# A helical minibinder for a restriction-modification specificity protein

The target is a type I restriction modification DNA specificity domain-containing protein from Gammaproteobacteria, possibly a single domain of it.

Target sequence: MVPEEWEVVSIGDVAEVKGGKRLPKGYQLTDENTGFPYIRVTDMFDGGVDTASIKFVPRDIAGHIKKYKIGSDDIFITVAGTLGIVGEVPPSLDGANLTENADKLTNIKINKKFLIEVLRSPIVQSIIDAEKTANAQPKLALTRIKGFRIPKPR

Its site combines an N-terminal stretch from Met1 to Trp6, a mostly helical segment from Asn111 to Ile123, and a strand bearing Pro151 and Pro153. A 63-residue binder meets this surface with two helices.

Starting binder: MFRRFRRVLRAPNMDVKEIIRAIIELADLLDDGDASDEEEEEIVEQIRAALKLLAEREKRKRQ

Backbone model:
Amino acid sequence: MVPEEWEVVSIGDVAEVKGGKRLPKGYQLTDENTGFPYIRVTDMFDGGVDTASIKFVPRDIAGHIKKYKIGSDDIFITVAGTLGIVGEVPPSLDGANLTENADKLTNIKINKKFLIEVLRSPIVQSIIDAEKTANAQPKLALTRIKGFRIPKPR
Amino acid sequence: MFRRFRRVLRAPNMDVKEIIRAIIELADLLDDGDASDEEEEEIVEQIRAALKLLAEREKRKRQ
Repeated sequence: MVPEEWEVVSIGDVAEVKGGKRLPKGYQLTDENTGFPYIRVTDMFDGGVDTASIKFVPRDIAGHIKKYKIGSDDIFITVAGTLGIVGEVPPSLDGANLTENADKLTNIKINKKFLIEVLRSPIVQSIIDAEKTANAQPKLALTRIKGFRIPKPR
Repeated sequence: MFRRFRRVLRAPNMDVKEIIRAIIELADLLDDGDASDEEEEEIVEQIRAALKLLAEREKRKRQ
């Protein structure tokens, strides 16, 4: 019935899913440009990141979280606090640190803009919306995101 | 080029196979890399609309 060039896969088949990281206890983000931008959920919107109020990781602890960065080739998705905001990082924020309340999809094996639209679609968003109503403080685990079944062209 | 897909996606009685074929064709156009930024935005908007229709058809099948 469906065309031969159409299939259903999991997100884990076409991307790696990795979380961001909070600052170490006792530290706060700063408005001073330290060279280590940090993207919070409050900076994110469907499709992108608002760069106007970006904050920075203090220099003395940037090494603590240096592994938890997102690039302009990646997709973000929010997974705690506000669920299901999907977008990409502008080139000016390539390599920024990512909040623990979002995951990145990286090493993406299909067209990135197509994957963004699948993630924003009711196919995926209805699953996320069900999570919002089931819990007072809903979260999306990495393994749950990896397991989302999505359609794609072969 | 981008306007020919609007008619396909405006047909609310389109069957699931037609929707899937539209998405496949739109995704191929996106992968070709020949689209201008404006054409790419239109392709993306049509993919978004087609995915919404597909989700609606799948929901109706389950009811």

All structures and outcomes here come from computation, not from measurement. Each mutant is made from the best design so far, called the reference, and compared with it.

## Along the two helices

What happens when aspartate 31 goes to serine, late in the binder's first helix? The mutant ranks worse. Asp31 hydrogen-bonds to the target's Asn111, which the shorter serine only grazes, and binder Lys17 also leaves the target's Met1. The lost hydrogen bond may account for the cost in this particular design.

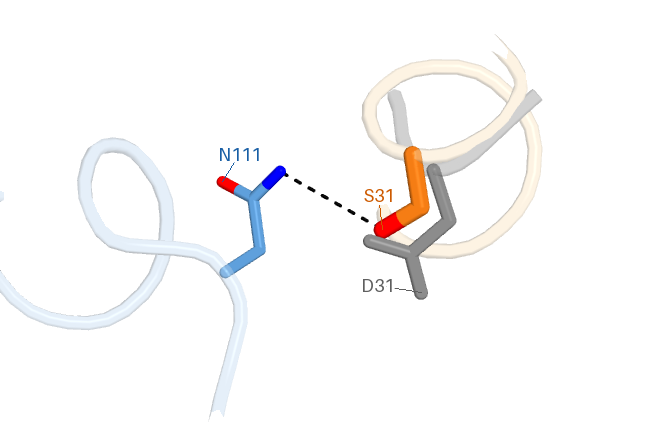
Aspartate 31 to serine beside the target's Asn111, with the old side chain gray, the new one orange and target residues blue. Here and below, any dashes link polar atoms that lie close in one sampled model; the discussion ignores those that don't recur across predictions.

How does alanine 55 to leucine fare in the second helix? It is predicted to destabilize the complex greatly. Ala55 rests against the target's Pro122, whereas the mutant cannot be placed reliably. A snug fit against the proline ring may leave no room for leucine.

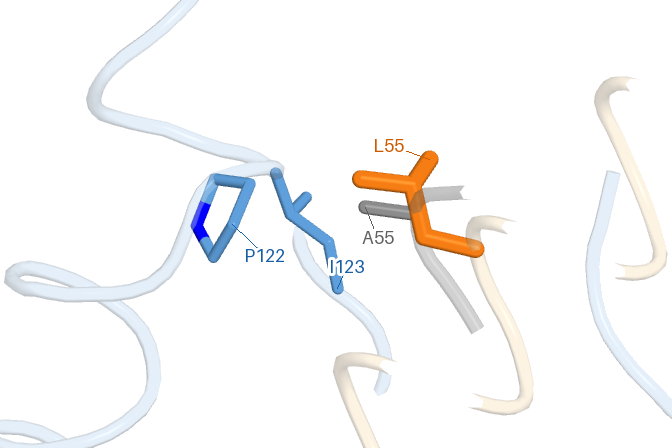
Alanine 55 to leucine, with the target's Pro122 and Ile123.

What does isoleucine 20 to serine do in the first helix? It scores far below the reference. Ile20 covers the target's Val2, Pro3 and Trp6. Serine keeps Pro3 and Trp6, while binder Lys17 loses Met1. A small polar side chain probably shields the broad tryptophan ring poorly.

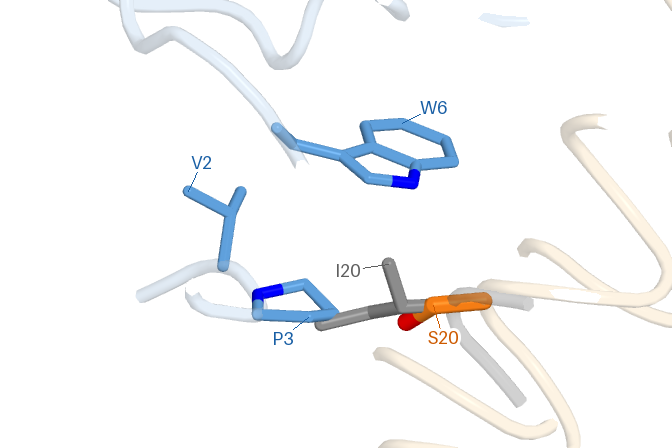
Isoleucine 20 to serine, with the target's Val2, Pro3 and Trp6.

## The second helix and the target's helical segment

What follows from leucine 51 to proline? The modelled interaction gets much weaker. Leu51 nestles against the target's Glu117, Val118 and Ser121, and no dependable arrangement emerges with proline. Lacking a backbone amide hydrogen, proline may disturb the helix as well as remove that packing.

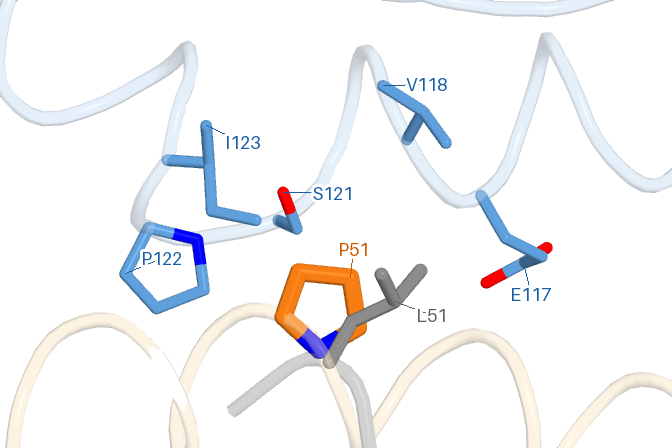
Leucine 51 to proline, overlaid on the reference pose, with the target's Glu117, Val118, Ser121, Pro122 and Ile123.

Where does valine 44 to alanine rank? It ranks worse than the reference. Val44 lies against the target's Lys113 and Glu117, but alanine reaches only Glu117. Contacts come and go elsewhere: binder Leu30 gains Lys113, for example, while Glu40 loses it. Valine's branches probably help cover the carbon stems of these charged target residues.

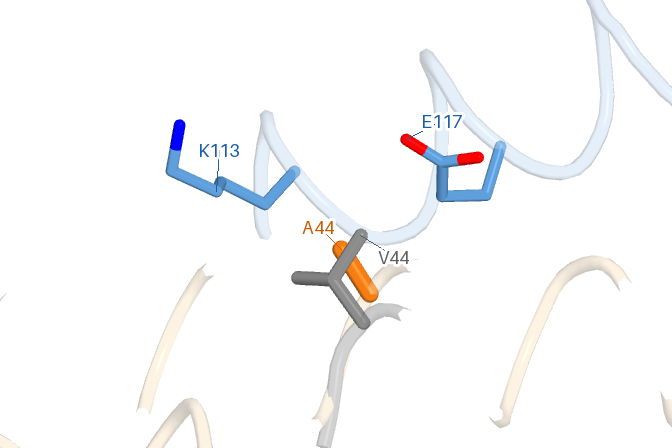
Valine 44 to alanine, with the target's Lys113 and Glu117.

What about arginine 21 to isoleucine together with leucine 51 to alanine? The pair is predicted to be very damaging. In the reference, Arg21 on the first helix touches the target's Pro3; the mutant has no trustworthy placement. Alanine could leave a hollow beside the target's Val118, though this pair cannot separate the two effects.

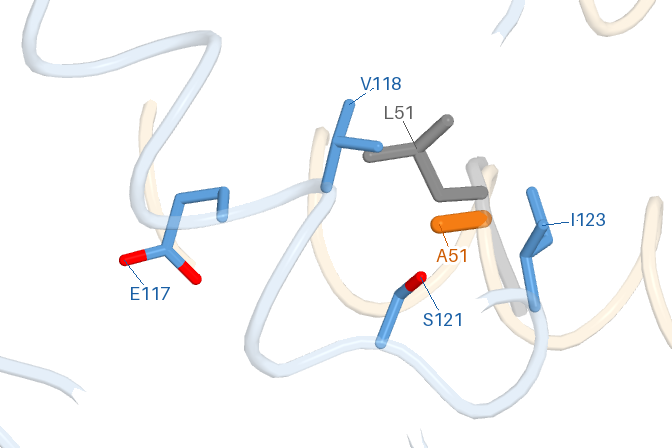
Leucine 51 to alanine, with the target's Glu117, Val118, Ser121 and Ile123.

How do valine 44 to tyrosine and leucine 51 to arginine fare together? They score far below the reference. Both original residues lean on the target's Glu117, and the mutant's contacts are uncertain. Crowding by tyrosine and burial of arginine's charge are both plausible causes.

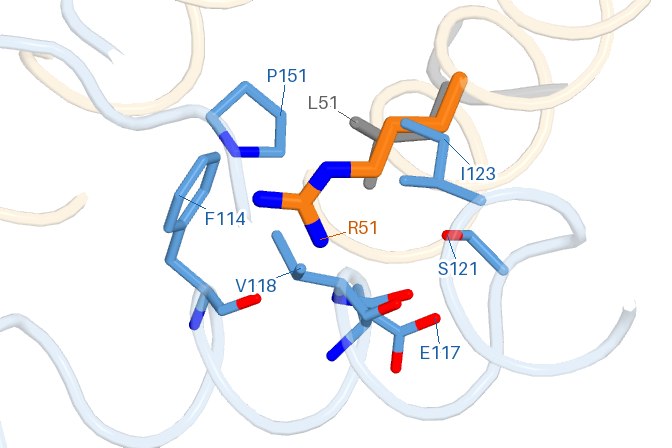
Leucine 51 to arginine, overlaid on the reference pose, with target residues including Phe114, Glu117 and Val118.

What does leucine 51 to methionine do? The mutant ranks far worse. Methionine keeps the target's Val118 and Ser121 and trades Glu117 for Phe114. Binder Ala27 and Ile47 gain the target's Pro153 and Glu117, respectively, so the contacts do not explain the drop. Leucine's branched shape may matter beyond its hydrophobicity.

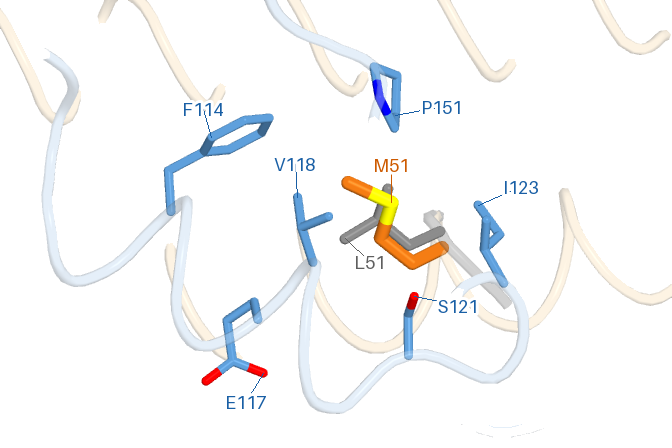
Leucine 51 to methionine, with target residues including Phe114, Glu117, Val118 and Ser121.

## Around the target's N-terminal stretch

How does the complex respond to leucine 54 to glutamate in the second helix? The modelled interaction gets much weaker. Leu54 only brushes the target's Trp6 and Ile123, and glutamate brushes Ile123 alone. Binder Lys17 also loses Met1, and binder Ile24 loses Pro153. A charge may be costly beside this nonpolar patch even where direct contact is light.

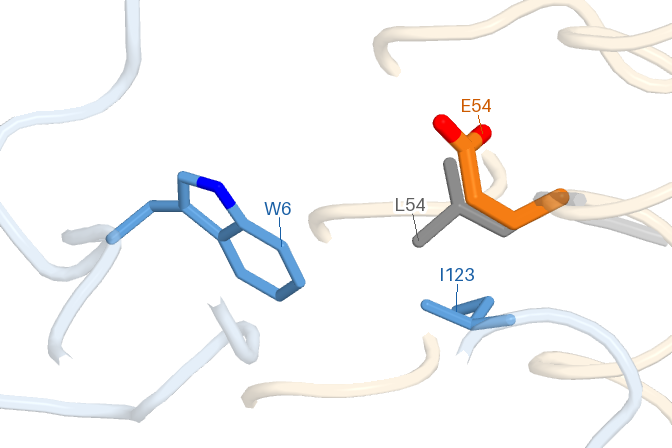
Leucine 54 to glutamate, with the target's Trp6 and Ile123.

What comes of lysine 17 to histidine plus isoleucine 23 to phenylalanine, both in the first helix? They are predicted to destabilize the complex severely. In the reference, Lys17 meets the target's Met1, and Ile23 fits against its Trp6 and Phe114. The mutant finds no reliable fit. Another ring might crowd those aromatics, but neither swap is tested alone.

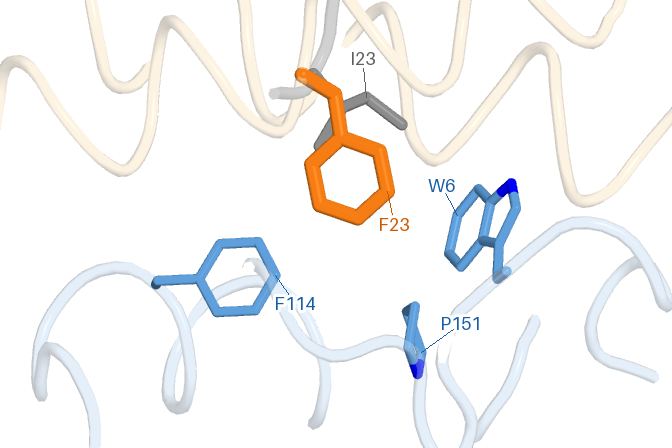
Isoleucine 23 to phenylalanine, with the target's Trp6, Phe114 and Pro151.

What is the effect of isoleucine 20 to arginine? It is predicted to be tolerated, ranking about level, and the reference stays. Arginine keeps the target's Trp6 but gives up Val2 and Pro3, and binder Lys17 loses Met1. Meanwhile binder Ala27 gains Pro153 and Leu54 settles onto Trp6. Arginine's long carbon stem may supply cover that serine cannot.

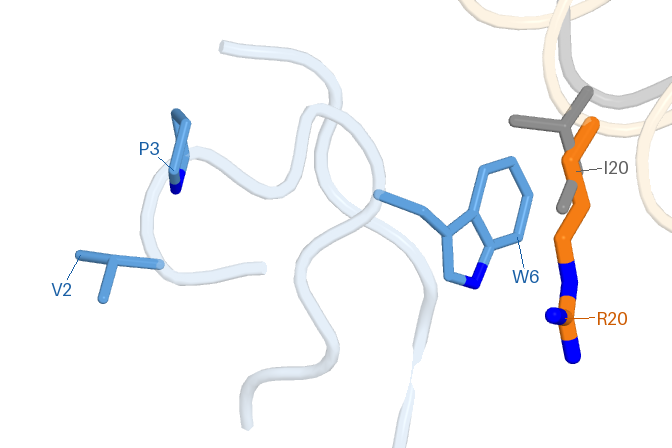
Isoleucine 20 to arginine, with the target's Val2, Pro3 and Trp6.

How does lysine 17 to proline fare? It scores above the reference and takes its place. Lys17 lies against the target's Met1, whereas proline only skims Met1 and Pro3; binder Ile47 gains the target's Glu117. These contacts explain little. Near the start of a helix, where its missing amide hydrogen matters less, proline may steady the backbone.

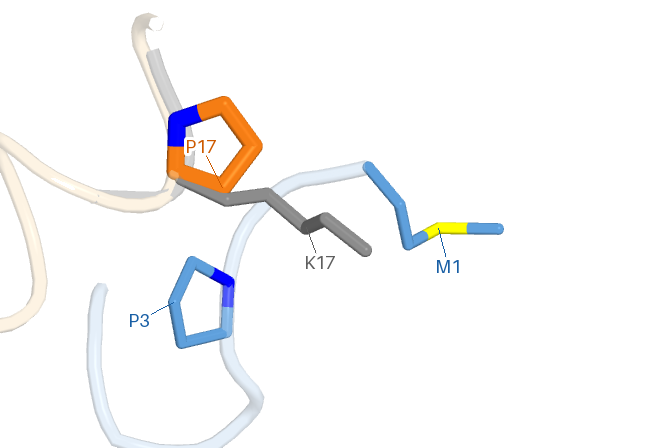
Lysine 17 to proline, with the target's Met1 and Pro3.

With Pro17 carried forward, what does leucine 54 to arginine do? The mutant ranks far worse. Arginine presses on the target's Trp6 more than leucine does, but binder Ile20 loses Val2 and Pro3, and binder Lys52 loses Pro122. Both charges have now fared badly here, perhaps because they unsettle the surrounding nonpolar packing.

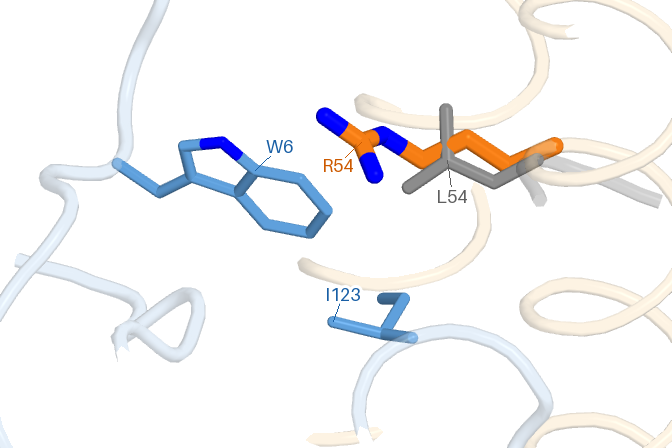
Leucine 54 to arginine, with the target's Trp6 and Ile123.

What happens with arginine 21 to leucine alongside leucine 51 to methionine? The modelled interaction gets much weaker. In this reference Arg21 hardly reaches the target's Pro3, while Leu51 still sits against Glu117, Val118 and Ser121. The mutant's placement is unresolved. Methionine is the likelier cause, given its earlier result alone, although position 21 may contribute.

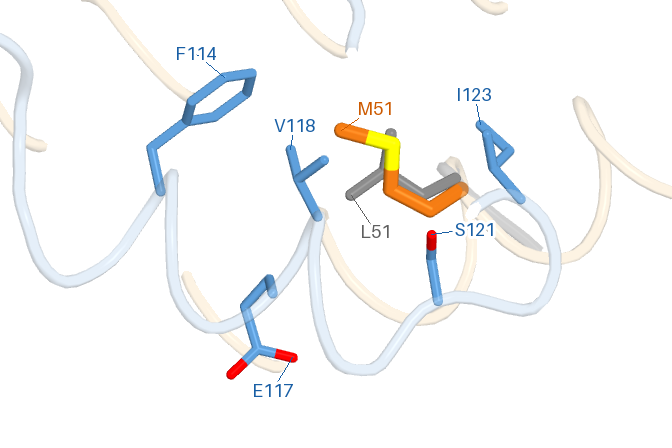
Leucine 51 to methionine, with the target's Phe114, Glu117, Val118, Ser121 and Ile123.

What follows from valine 16 to isoleucine with isoleucine 20 to glutamine? The pair is predicted to stabilize the complex, and both swaps join Pro17 in the reference. Position 16 has no lasting target contact before or after. Gln20 keeps the target's Pro3 and Trp6 but releases Val2, while binder Ile24, Ala27 and Leu54 gain Pro3, Pro153 and Trp6, respectively. Glutamine may be long enough to cover Trp6, and isoleucine may favor the helix, but neither can be credited separately.

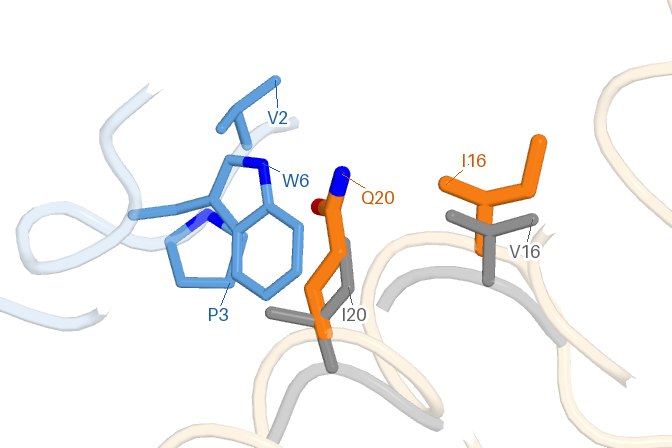
Isoleucine 20 to glutamine and valine 16 to isoleucine, with the target's Val2, Pro3 and Trp6.

## The center and rim of the interface

How do isoleucine 24 to glutamate and leucine 54 to alanine fare together? They score below the reference. Ile24 spans the target's Pro3, Glu5, Trp6 and Pro153, whereas glutamate merely grazes its Lys152 and Arg154. Ala54 still meets Trp6. The binder shifts: Ile16 gains Pro3, Glu5 and a backbone hydrogen bond to Trp6, while Pro17 loses Met1, and Gln20 and Arg21 lose Pro3. Glutamate may suit this largely nonpolar patch poorly, though the smaller Ala54 could share the blame.

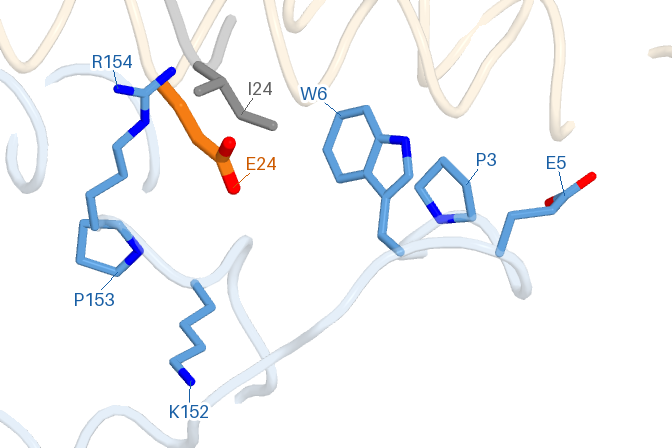
Isoleucine 24 to glutamate, with the target's Pro3, Glu5, Trp6, Lys152, Pro153 and Arg154.

What does leucine 51 to alanine do on its own? It is predicted to be highly damaging. Without leucine against the target's Glu117, Val118 and Ser121, no convincing complex emerges. Here the swap needs no partner to cause a large loss, probably because a methyl group cannot fill the space.

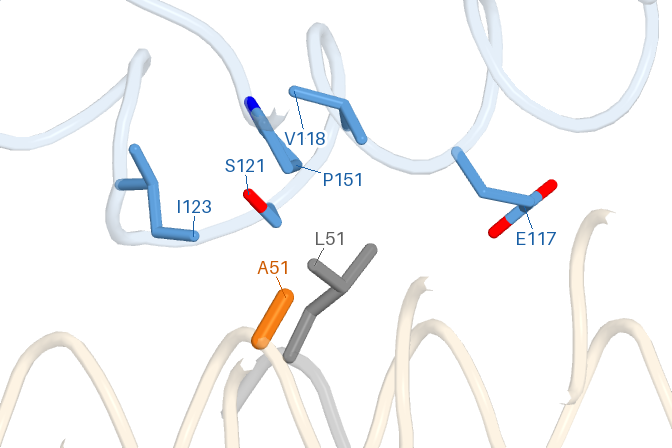
Leucine 51 to alanine, with target residues including Glu117, Val118 and Ser121.

Where does isoleucine 47 to threonine, in the second helix, rank? It ranks about the same and is not kept. Ile47 touches the target's Phe114 and Glu117; threonine retains only Phe114, and binder Leu30 loses Asn111. Threonine's branched shape and methyl group may preserve enough contact with the ring.

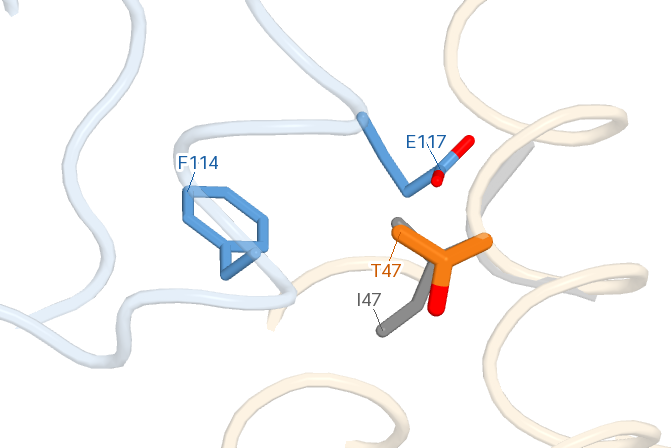
Isoleucine 47 to threonine, with the target's Phe114 and Glu117.

What comes of aspartate 31 to serine with glutamate 39 to aspartate? The modelled interaction is essentially unchanged, and the reference stays. Serine again gives up the hydrogen bond to the target's Asn111, and binder Ile24 loses Pro153. Position 39, in the second helix, makes no consistent target contact either way. Since Ser31 ranks worse in the starting design, the bond's value may depend on Asp39 or on the swaps adopted since.

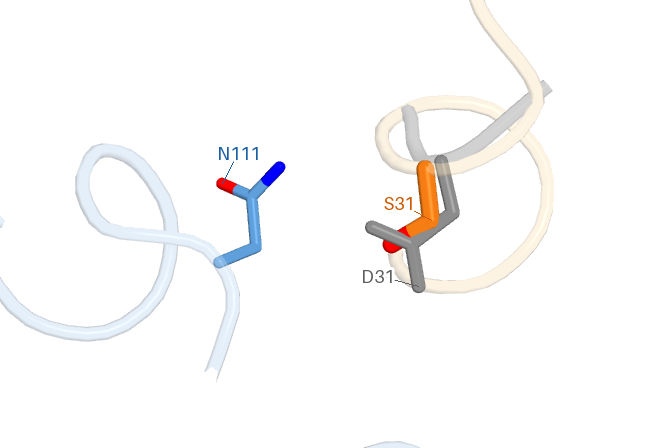
Aspartate 31 to serine, with the target's Asn111.

## The whole interface

The best design carries valine 16 to isoleucine, lysine 17 to proline and isoleucine 20 to glutamine. It ranks better than the start, and its interface is predicted with confidence.

Final binder: MFRRFRRVLRAPNMDIPEIQRAIIELADLLDDGDASDEEEEEIVEQIRAALKLLAEREKRKRQ

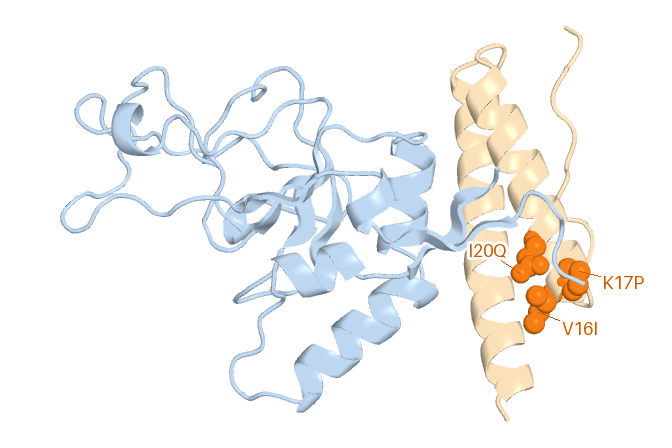
The final complex, with the target pale blue, the binder pale orange and the changed side chains as orange spheres.

The predictions favor a mostly nonpolar binder face over the target's Trp6, Phe114 and Val118. On the second helix, Leu51 is the clearest preference: alanine, proline and even methionine each rank far worse. Position 44 favors valine over alanine, position 55 favors small alanine over leucine, and position 54 favors leucine over either charge. Position 47 accepts isoleucine or threonine. Binder Arg48 forms a salt bridge with the target's Glu117, though its contribution is untested.

On the first helix, the predictions favor proline at 17 and a side chain longer than serine at 20, with Gln20 ranking best in company with Ile16. Ile23 and Ile24 pack centrally and appear worth keeping, although they are only changed in pairs. Asp31's hydrogen bond at the rim seems useful in some settings. Above all, the predictions argue against reshaping Leu51, adding bulk at 55, placing a charge at 54 or shrinking position 20 to serine.